Side-chain replacements in an antibody against human baculoviral IAP repeat-containing protein 3

Our target is this portion of human baculoviral IAP repeat-containing protein 3: MGSSHHHHHHSSGLVPRGSHMLSCELYRMSTYSTFPAGVPVSERSLARAGFYYTGVNDKVKCFCCGLMLDNWKRGDSPTEKHKKLYPSCRFVQSLNSV

Our starting binder is this antibody Fv, with a heavy chain (HC) and a light chain (LC): VH: EVQLEQSGAELMKPGASVKISCKATGYTFTYLAFEWIKQRPGHSLEWIGEIEPKYGKTYYNEKVKGKVTFTADASSNTAYMQLSSLTSEDSAVYYCARWQDGTTYWGQGTTLTVSS VL: DIELTQSPATLSVTPGDSVSLSCRASQSVFILLHWYQQKSHESPRLLIKYASERMSGIPSRFSGSGSGTDFTLSINSVETEDFGVYFCQQDLRRPATFGGGTKLDIK

Computed backbone of the complex, before any changes:
């Protein structure tokens, strides 16, 4: 075993790439532990739309394109707002193909 | 390709104010923030804050409170940083930067020298 | 604010040596930790994003690892063009913060 072998970098599938882990909705949800309680948009819907929490009020940032949004209001759809404001984001485009 | 182009070097007297600009060109959007970073000679990079130019939303590092003011012109996708009441501690290279589509674009830097 | 502590401050090596640079965060940043290289009189260059994803055009001798609070940038078989200063940066929380840097110097 051991030579060290397969531990070598470049082996496909051995270690997830950084951005691959952030493409997981559950992983992004982990960033919301201090998210304000009164925001009328759920942490789950924000995470589903590609956002992680920045720690400032209700401001979130897309791991892929860098779009930051805040001041969420009742009835907002994070996914639709993401698509409207930054339609070329590769993450938001991938949501349509699933 | 996205490029960030900063205004030129500045030589200033203590007590003055200066305004540094950063213009984004190429494929980009006015909803993305410009970040500002300070680097004194021989020192680390210091994040100053950011401005989102479409709505003028800002966030300042508490350490620069009262020193720095951000403005932006969304129609030209240009951000501005004004430094006031200059001292020798403000002598540094100032960078603008932007995270867009999985990478960071950096301006070329603007050297500010405050001569005593 | 999330403080990033880099060690060592300076690392003097001969080309061909393999090195590891440390970045430690005062609280978890998950994998929202990036590594930059800065050469004299140049803007920083993003090497590795999200702890471990090497940017396009960056040689395979560079690798990053870690999550949470402890991160490592490794350079396998240092080359002369690798000398410069290396910074880690967290992008989880505002204000964003940089480590103090590790200067990679020729012995």
């Amino acid at each position: 075993m051991g030579s060290s072998h397969h531990h070598h970098h470049h082996s496909s599938g051995l270690v997830p790439r950084g951005s691959h882990m952030l493409s997981c909705e559950l992983y992004r949800m982990s960033t919301y532990s201090t998210f304000p309680a009164g925001v009328p948009v759920s942490e789950r819907s924000l995470a589903r739309a590609g956002f992680y929490y920045t720690g400032v009020n209700d401001k979130v940032k897309c791991f892929c394109c860098g779009l930051m949004l805040d001041n969420w209001k009742r009835g907002d759809s994070p996914t639709e707002k993401h698509k409207k404001l930054y339609p070329s984001c590769r993450f938001v485009q991938s949501l349509n193909s699933v | 390709e996205v490029q960030l182009e900063q205004s030129g070097a500045e030589l200033m007297k203590p007590g003055a104010s200066v305004k540094i600009s950063c213009k984004a060109t190429g494929y980009t959007f006015t909803y993305l923030a410009f970040e500002w970073i300070k680097q004194r000679p021989g020192h680390s990079l210091e994040w100053i804050g950011e401005i989102e130019p479409k709505y003028g939303k800002t966030y300042y590092n508490e350490k620069v409170k009262g020193k720095v003011t951000f403005t932006a012109d969304a129609s030209s996708n240009t951000a501005y940083m004004q430094l006031s009441s200059l001292t020798s501690e403000d002598s540094a290279v100032y960078y603008c930067a932007r995270w867009q589509d999985g990478t960071t674009y950096w301006g070329q830097g603007t050297t500010l020298t405050v001569s005593s | 604010d999330i403080e990033l502590t880099q060690s060592p401050a300076t690392l003097s090596v001969t080309p061909g040596d393999s090195v590891s640079l440390s970045c430690r965060a005062s609280q978890s940043v998950f994998i929202l930790l990036h590594w930059y290289q800065q050469k004299s009189h140049e803007s920083p260059r993003l090497l590795i994003k999200y702890a471990s994803e090497r940017m396009s055009g960056i040689p395979s001798r560079f690798s990053g690892s870690g999550s949470g609070t402890d991160f490592t940038l490794s350079i396998n078989s240092v080359e002369t063009e690798d000398f410069g200063v290396y910074f880690c940066q967290q992008d989880l929380r505002r204000p964003a913060t940089f480590g103090g840097g590790t200067k990679l110097d020729i012995k």

Let's look at the site, numbering sequentially along each chain. The HC loops meet the target's Cys64 and Cys65 and its stretch from Leu85 to Ser88. The LC loops cover the target helix bearing Tyr27 and Thr31, along with the strand and loop from Tyr52 to Val56. Every structure and binding effect here is computed, not measured. We compare each variant with the working design, the best so far, which for now is the starting Fv.

We begin with HC G102A, likely a far poorer binder than the working design. HC Gly102, in CDR-H3, makes a backbone-to-backbone hydrogen bond with the target's Cys64. With alanine, the complex cannot be modelled with confidence. Glycine can approach closely and adopt backbone angles that other residues resist, so even a methyl group may be too much here.

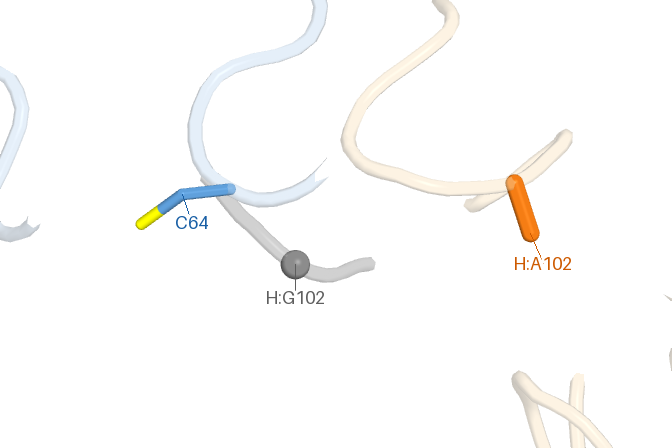
HC G102A, laid onto the earlier design's pose beside target Cys64, with the old side chain gray, the new one orange and target residues blue. These views use one predicted model apiece and draw its polar contacts as dashes; the text goes by what most predictions agree on, which may be fewer bonds.

Next door, HC D101N sharply lowers predicted affinity. HC Asp101 rests against the target's Tyr86 and hydrogen-bonds to it, while its backbone pairs with that of target Cys65. Asparagine keeps only the bond to Tyr86, and LC Ile31 also loses touch with target Gly18. Since the two side chains are so alike in size, the carboxylate itself may help seat this loop.

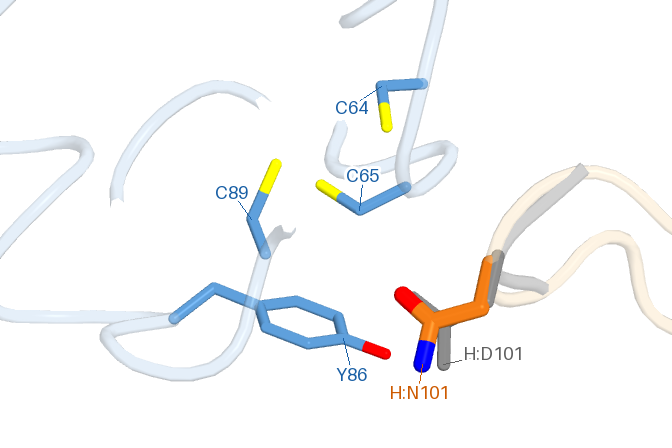
HC D101N with target Cys64, Cys65, Tyr86 and Cys89.

Predicted affinity for the LC L92Y variant drops steeply. LC Leu92, in CDR-L3, nestles against the target's Thr31 and Tyr52, whereas tyrosine only grazes Thr31 and the stretch from Tyr53 to Gly55. Its neighbors suffer too: LC Asp91 loses its backbone hydrogen bond to Tyr52, and LC Arg93 its bond to the Thr31 backbone. HC Glu50 gains a salt bridge with target Lys59, but that does not compensate. The ring probably fits poorly and displaces the loop.

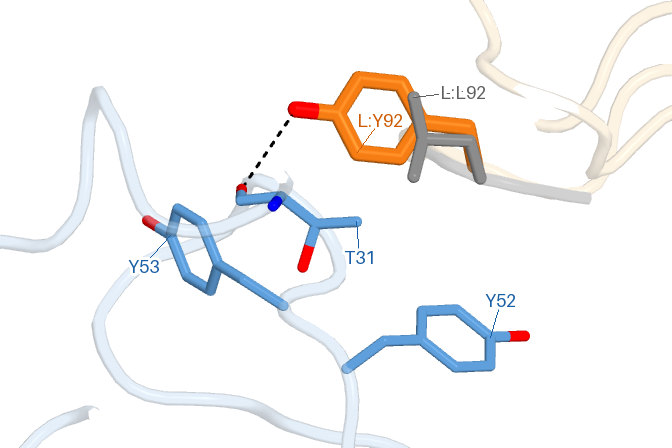
LC L92Y with target Thr31, Tyr52 and Tyr53.

If we make HC Q100E, the antibody is expected to bind much less strongly. HC Gln100 only brushes the target's Cys65 and Tyr86, yet the glutamate variant has no reliable pose. Such light contact does not explain the loss, though a new negative charge right beside HC Asp101 might unsettle CDR-H3.

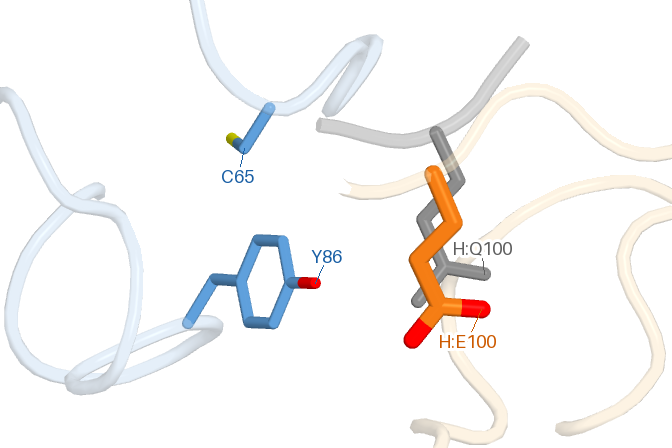
HC Q100E with target Cys65 and Tyr86.

LC R93L likely makes a much looser binder. LC Arg93 hydrogen-bonds to the backbone of the target's Thr31 and Tyr53 and lies against its Gly55. With leucine, the binding arrangement becomes uncertain. Arginine has the reach and the donor groups to engage backbone carbonyls, and a short hydrocarbon side chain presumably cannot stand in for it.

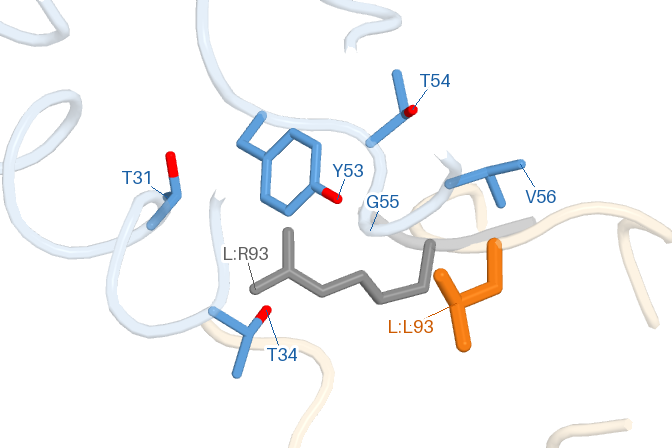
LC R93L with target Thr31, Thr34 and Tyr53 through Val56.

Now HC L32N, which greatly weakens predicted affinity. HC Leu32, in CDR-H1, lies against the target's Tyr86, and asparagine leaves us without a dependable model of the complex. My reading is that this spot needs a nonpolar partner, since an amide would give up its bonds to water for little in return.

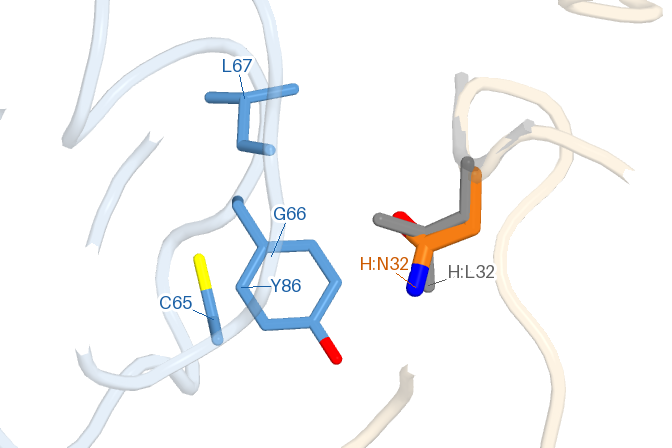
HC L32N, laid onto the earlier design's pose, with target Cys65, Gly66, Leu67 and Tyr86.

LC D91E is likely a much poorer binder than the working design. LC Asp91 forms a salt bridge with the target's Lys61 and hydrogen-bonds to target Tyr52 through both backbone and side chain. Glutamate preserves the charge, but the variant cannot be placed on the target with any certainty. That suggests the acid must also have the right length.

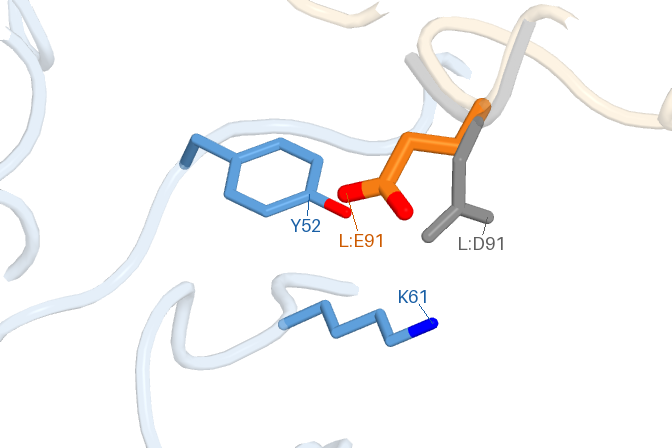
LC D91E, laid onto the earlier design's pose, with target Tyr52 and Lys61.

Here's what HC Y31K does: it cuts predicted affinity substantially. HC Tyr31, in CDR-H1, leans on the target's Leu85. Lysine lies against target Leu67 instead, and across the interface LC Glu53 loses its hydrogen bond to the backbone of target Ser19. A broad ring probably suits this leucine surface better than a flexible, charged chain.

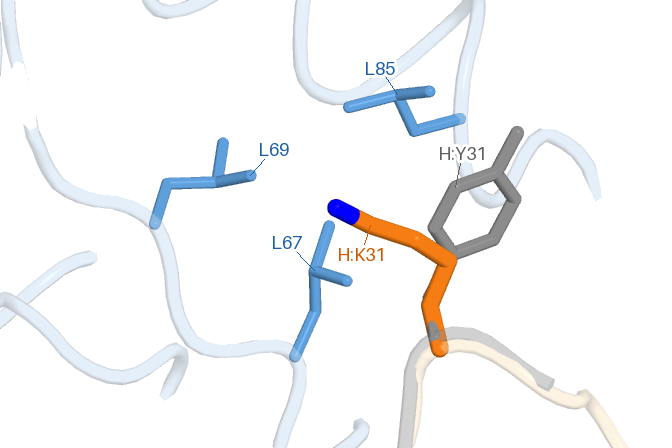
HC Y31K with target Leu67, Leu69 and Leu85.

For the LC L32I variant, predicted affinity goes up. LC Leu32, in CDR-L1, sits against the target's Leu22 and Tyr52, and isoleucine has the same partners, so the contacts alone do not explain the gain. Branching closer to the backbone may give a better fit or a steadier loop. We carry LC Ile32 into the working design.

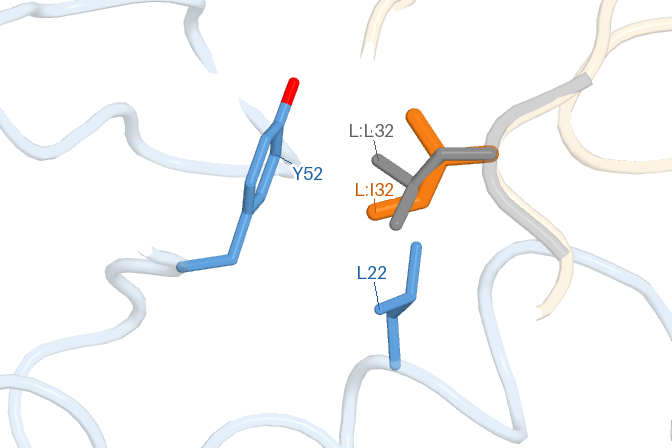
LC L32I with target Leu22 and Tyr52.

If we then make LC I32V, the antibody is expected to bind about as strongly. Valine still reaches the target's Leu22 and Tyr52, although LC Asp91 loses its side-chain hydrogen bond to Tyr52. Both valine and isoleucine branch at the beta carbon, which fits the idea that shape matters more than bulk here. We keep isoleucine.

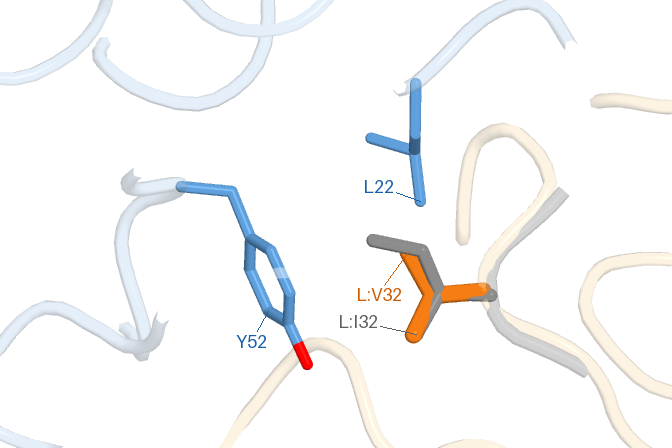
LC I32V with target Leu22 and Tyr52.

LC L92I likely makes a looser binder than the working design. Like leucine, isoleucine contacts the target's Thr31 and Tyr52, so we see no missing partner to blame. Taken with the tyrosine variant, this suggests a space that suits leucine's particular shape. Notice that the same swap has opposite predicted effects at LC 32 and LC 92.

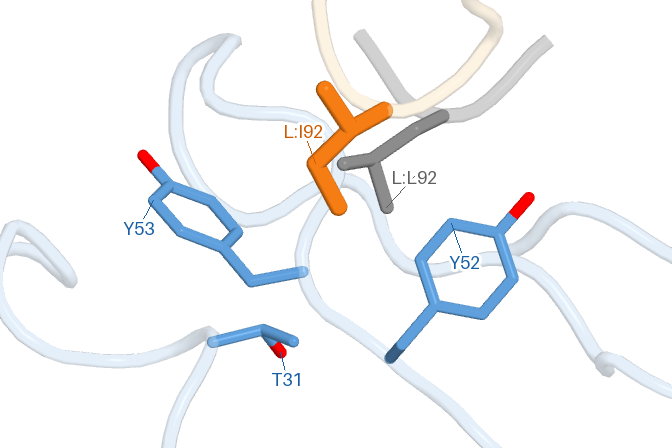
LC L92I with target Thr31, Tyr52 and Tyr53.

Back in CDR-H3, HC D101F severely weakens predicted affinity. In place of aspartate's hydrogen bonds with the target's Cys65 and Tyr86, we get no trustworthy pose. You might imagine phenylalanine stacking on Tyr86, but this result and the asparagine one together point to a need for a small, acidic side chain.

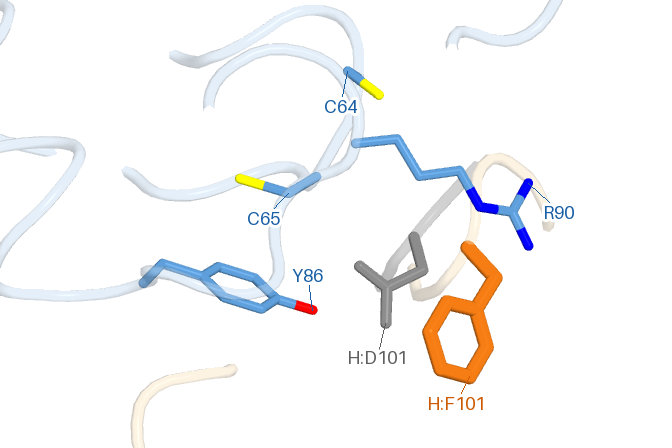
HC D101F with target Cys64, Cys65, Tyr86 and Arg90.

LC R94M is likely a better binder than the working design. LC Arg94, in CDR-L3, pairs its backbone with the target's Thr54 and rests on Val56, but it also puts a positive charge near target Lys61. Methionine preserves the backbone bond and lies against both Thr54 and Val56. Elsewhere, HC Glu50 gains a salt bridge with target Lys59 and LC Glu53 meets target Pro16, while LC Asp91 gives up its side-chain bond to Tyr52. Relieving the repulsion while keeping a long, nonpolar chain plausibly explains the gain. LC Met94 joins the working design.

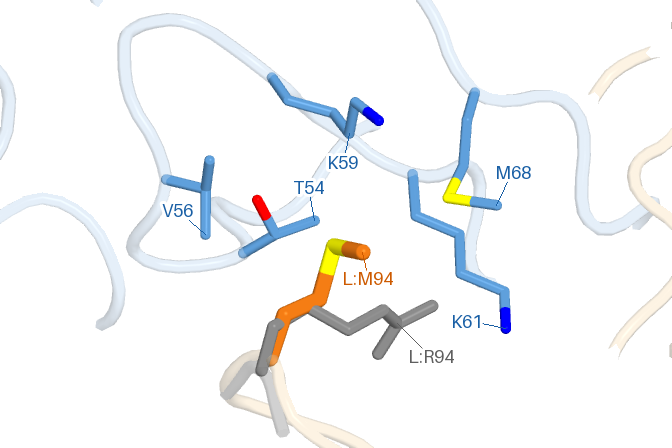
LC R94M with target Thr54, Val56, Lys59, Lys61 and Met68.

Turning to HC F29S, we find that it raises predicted affinity. HC Phe29, in CDR-H1, contacts the target's Tyr86, and so does the much smaller serine. What changes is the neighborhood: HC Tyr27 now settles against target Ser88, and HC Gln100 hydrogen-bonds to Tyr86. Removing the ring may give these loops room to close in. We carry HC Ser29 forward.

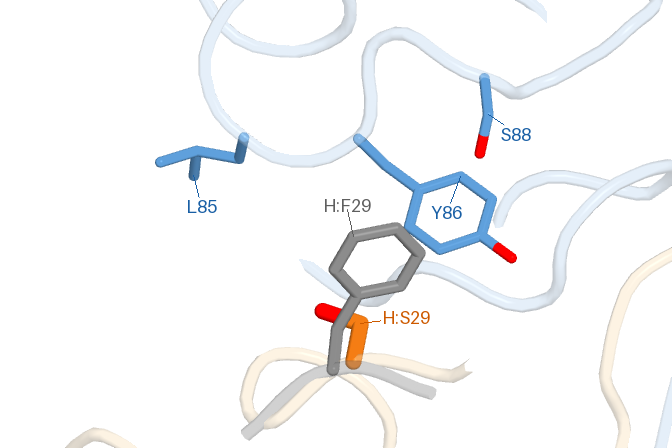
HC F29S with target Leu85, Tyr86 and Ser88.

Predicted affinity for the HC T104S variant stays about the same. At this CDR-H3 position, neither threonine nor serine keeps a steady contact with the target, so the lost methyl group probably matters little. We retain threonine.

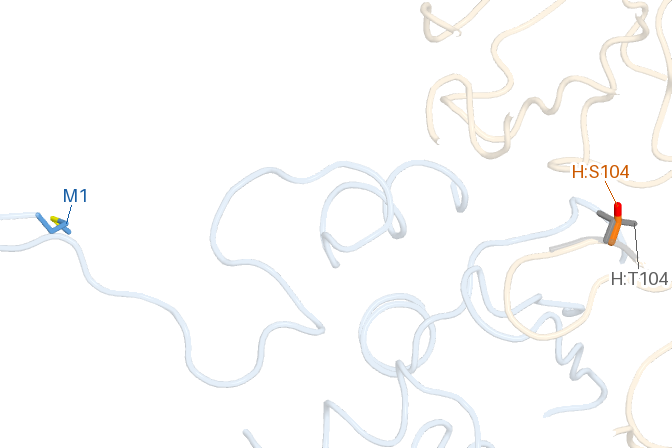
HC T104S with target Met1.

The best design overall therefore carries LC L32I, LC R94M and HC F29S. Its interface is modelled with confidence, and it is predicted to bind far better than the starting Fv.

Here is its sequence: VH: EVQLEQSGAELMKPGASVKISCKATGYTSTYLAFEWIKQRPGHSLEWIGEIEPKYGKTYYNEKVKGKVTFTADASSNTAYMQLSSLTSEDSAVYYCARWQDGTTYWGQGTTLTVSS VL: DIELTQSPATLSVTPGDSVSLSCRASQSVFIILHWYQQKSHESPRLLIKYASERMSGIPSRFSGSGSGTDFTLSINSVETEDFGVYFCQQDLRMPATFGGGTKLDIK

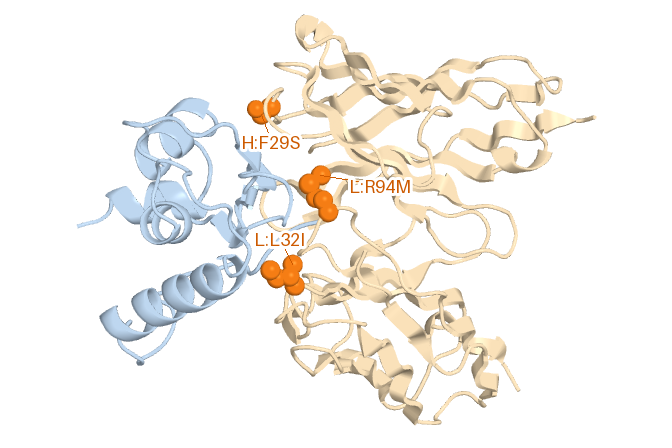
The whole final complex, with the target pale blue, the binder pale orange and the side chains that differ from the start as orange spheres.

So what does this target want? Around its Cys64, Cys65 and Tyr86, the predictions favor a CDR-H3 with neutral glutamine at HC 100, aspartate at HC 101 and glycine at HC 102. They favor nonpolar cover for the target's Leu85 and Tyr86 from HC Tyr31 and HC Leu32, with a small serine at HC 29. Around the target's Tyr52, they favor a beta-branched nonpolar residue at LC 32, leucine at LC 92, a short acid at LC 91 to pair with target Lys61, and arginine at LC 93 to reach the target backbone. At LC 94, uncharged methionine suits the target's Thr54 and Val56.

The predictions argue against a positive charge at LC 94 beside target Lys61, against polar replacements at HC 31 and HC 32, and against added bulk at HC 101, HC 102, LC 91 or LC 92. At those closely fitted positions, even a conservative replacement is predicted to cost affinity.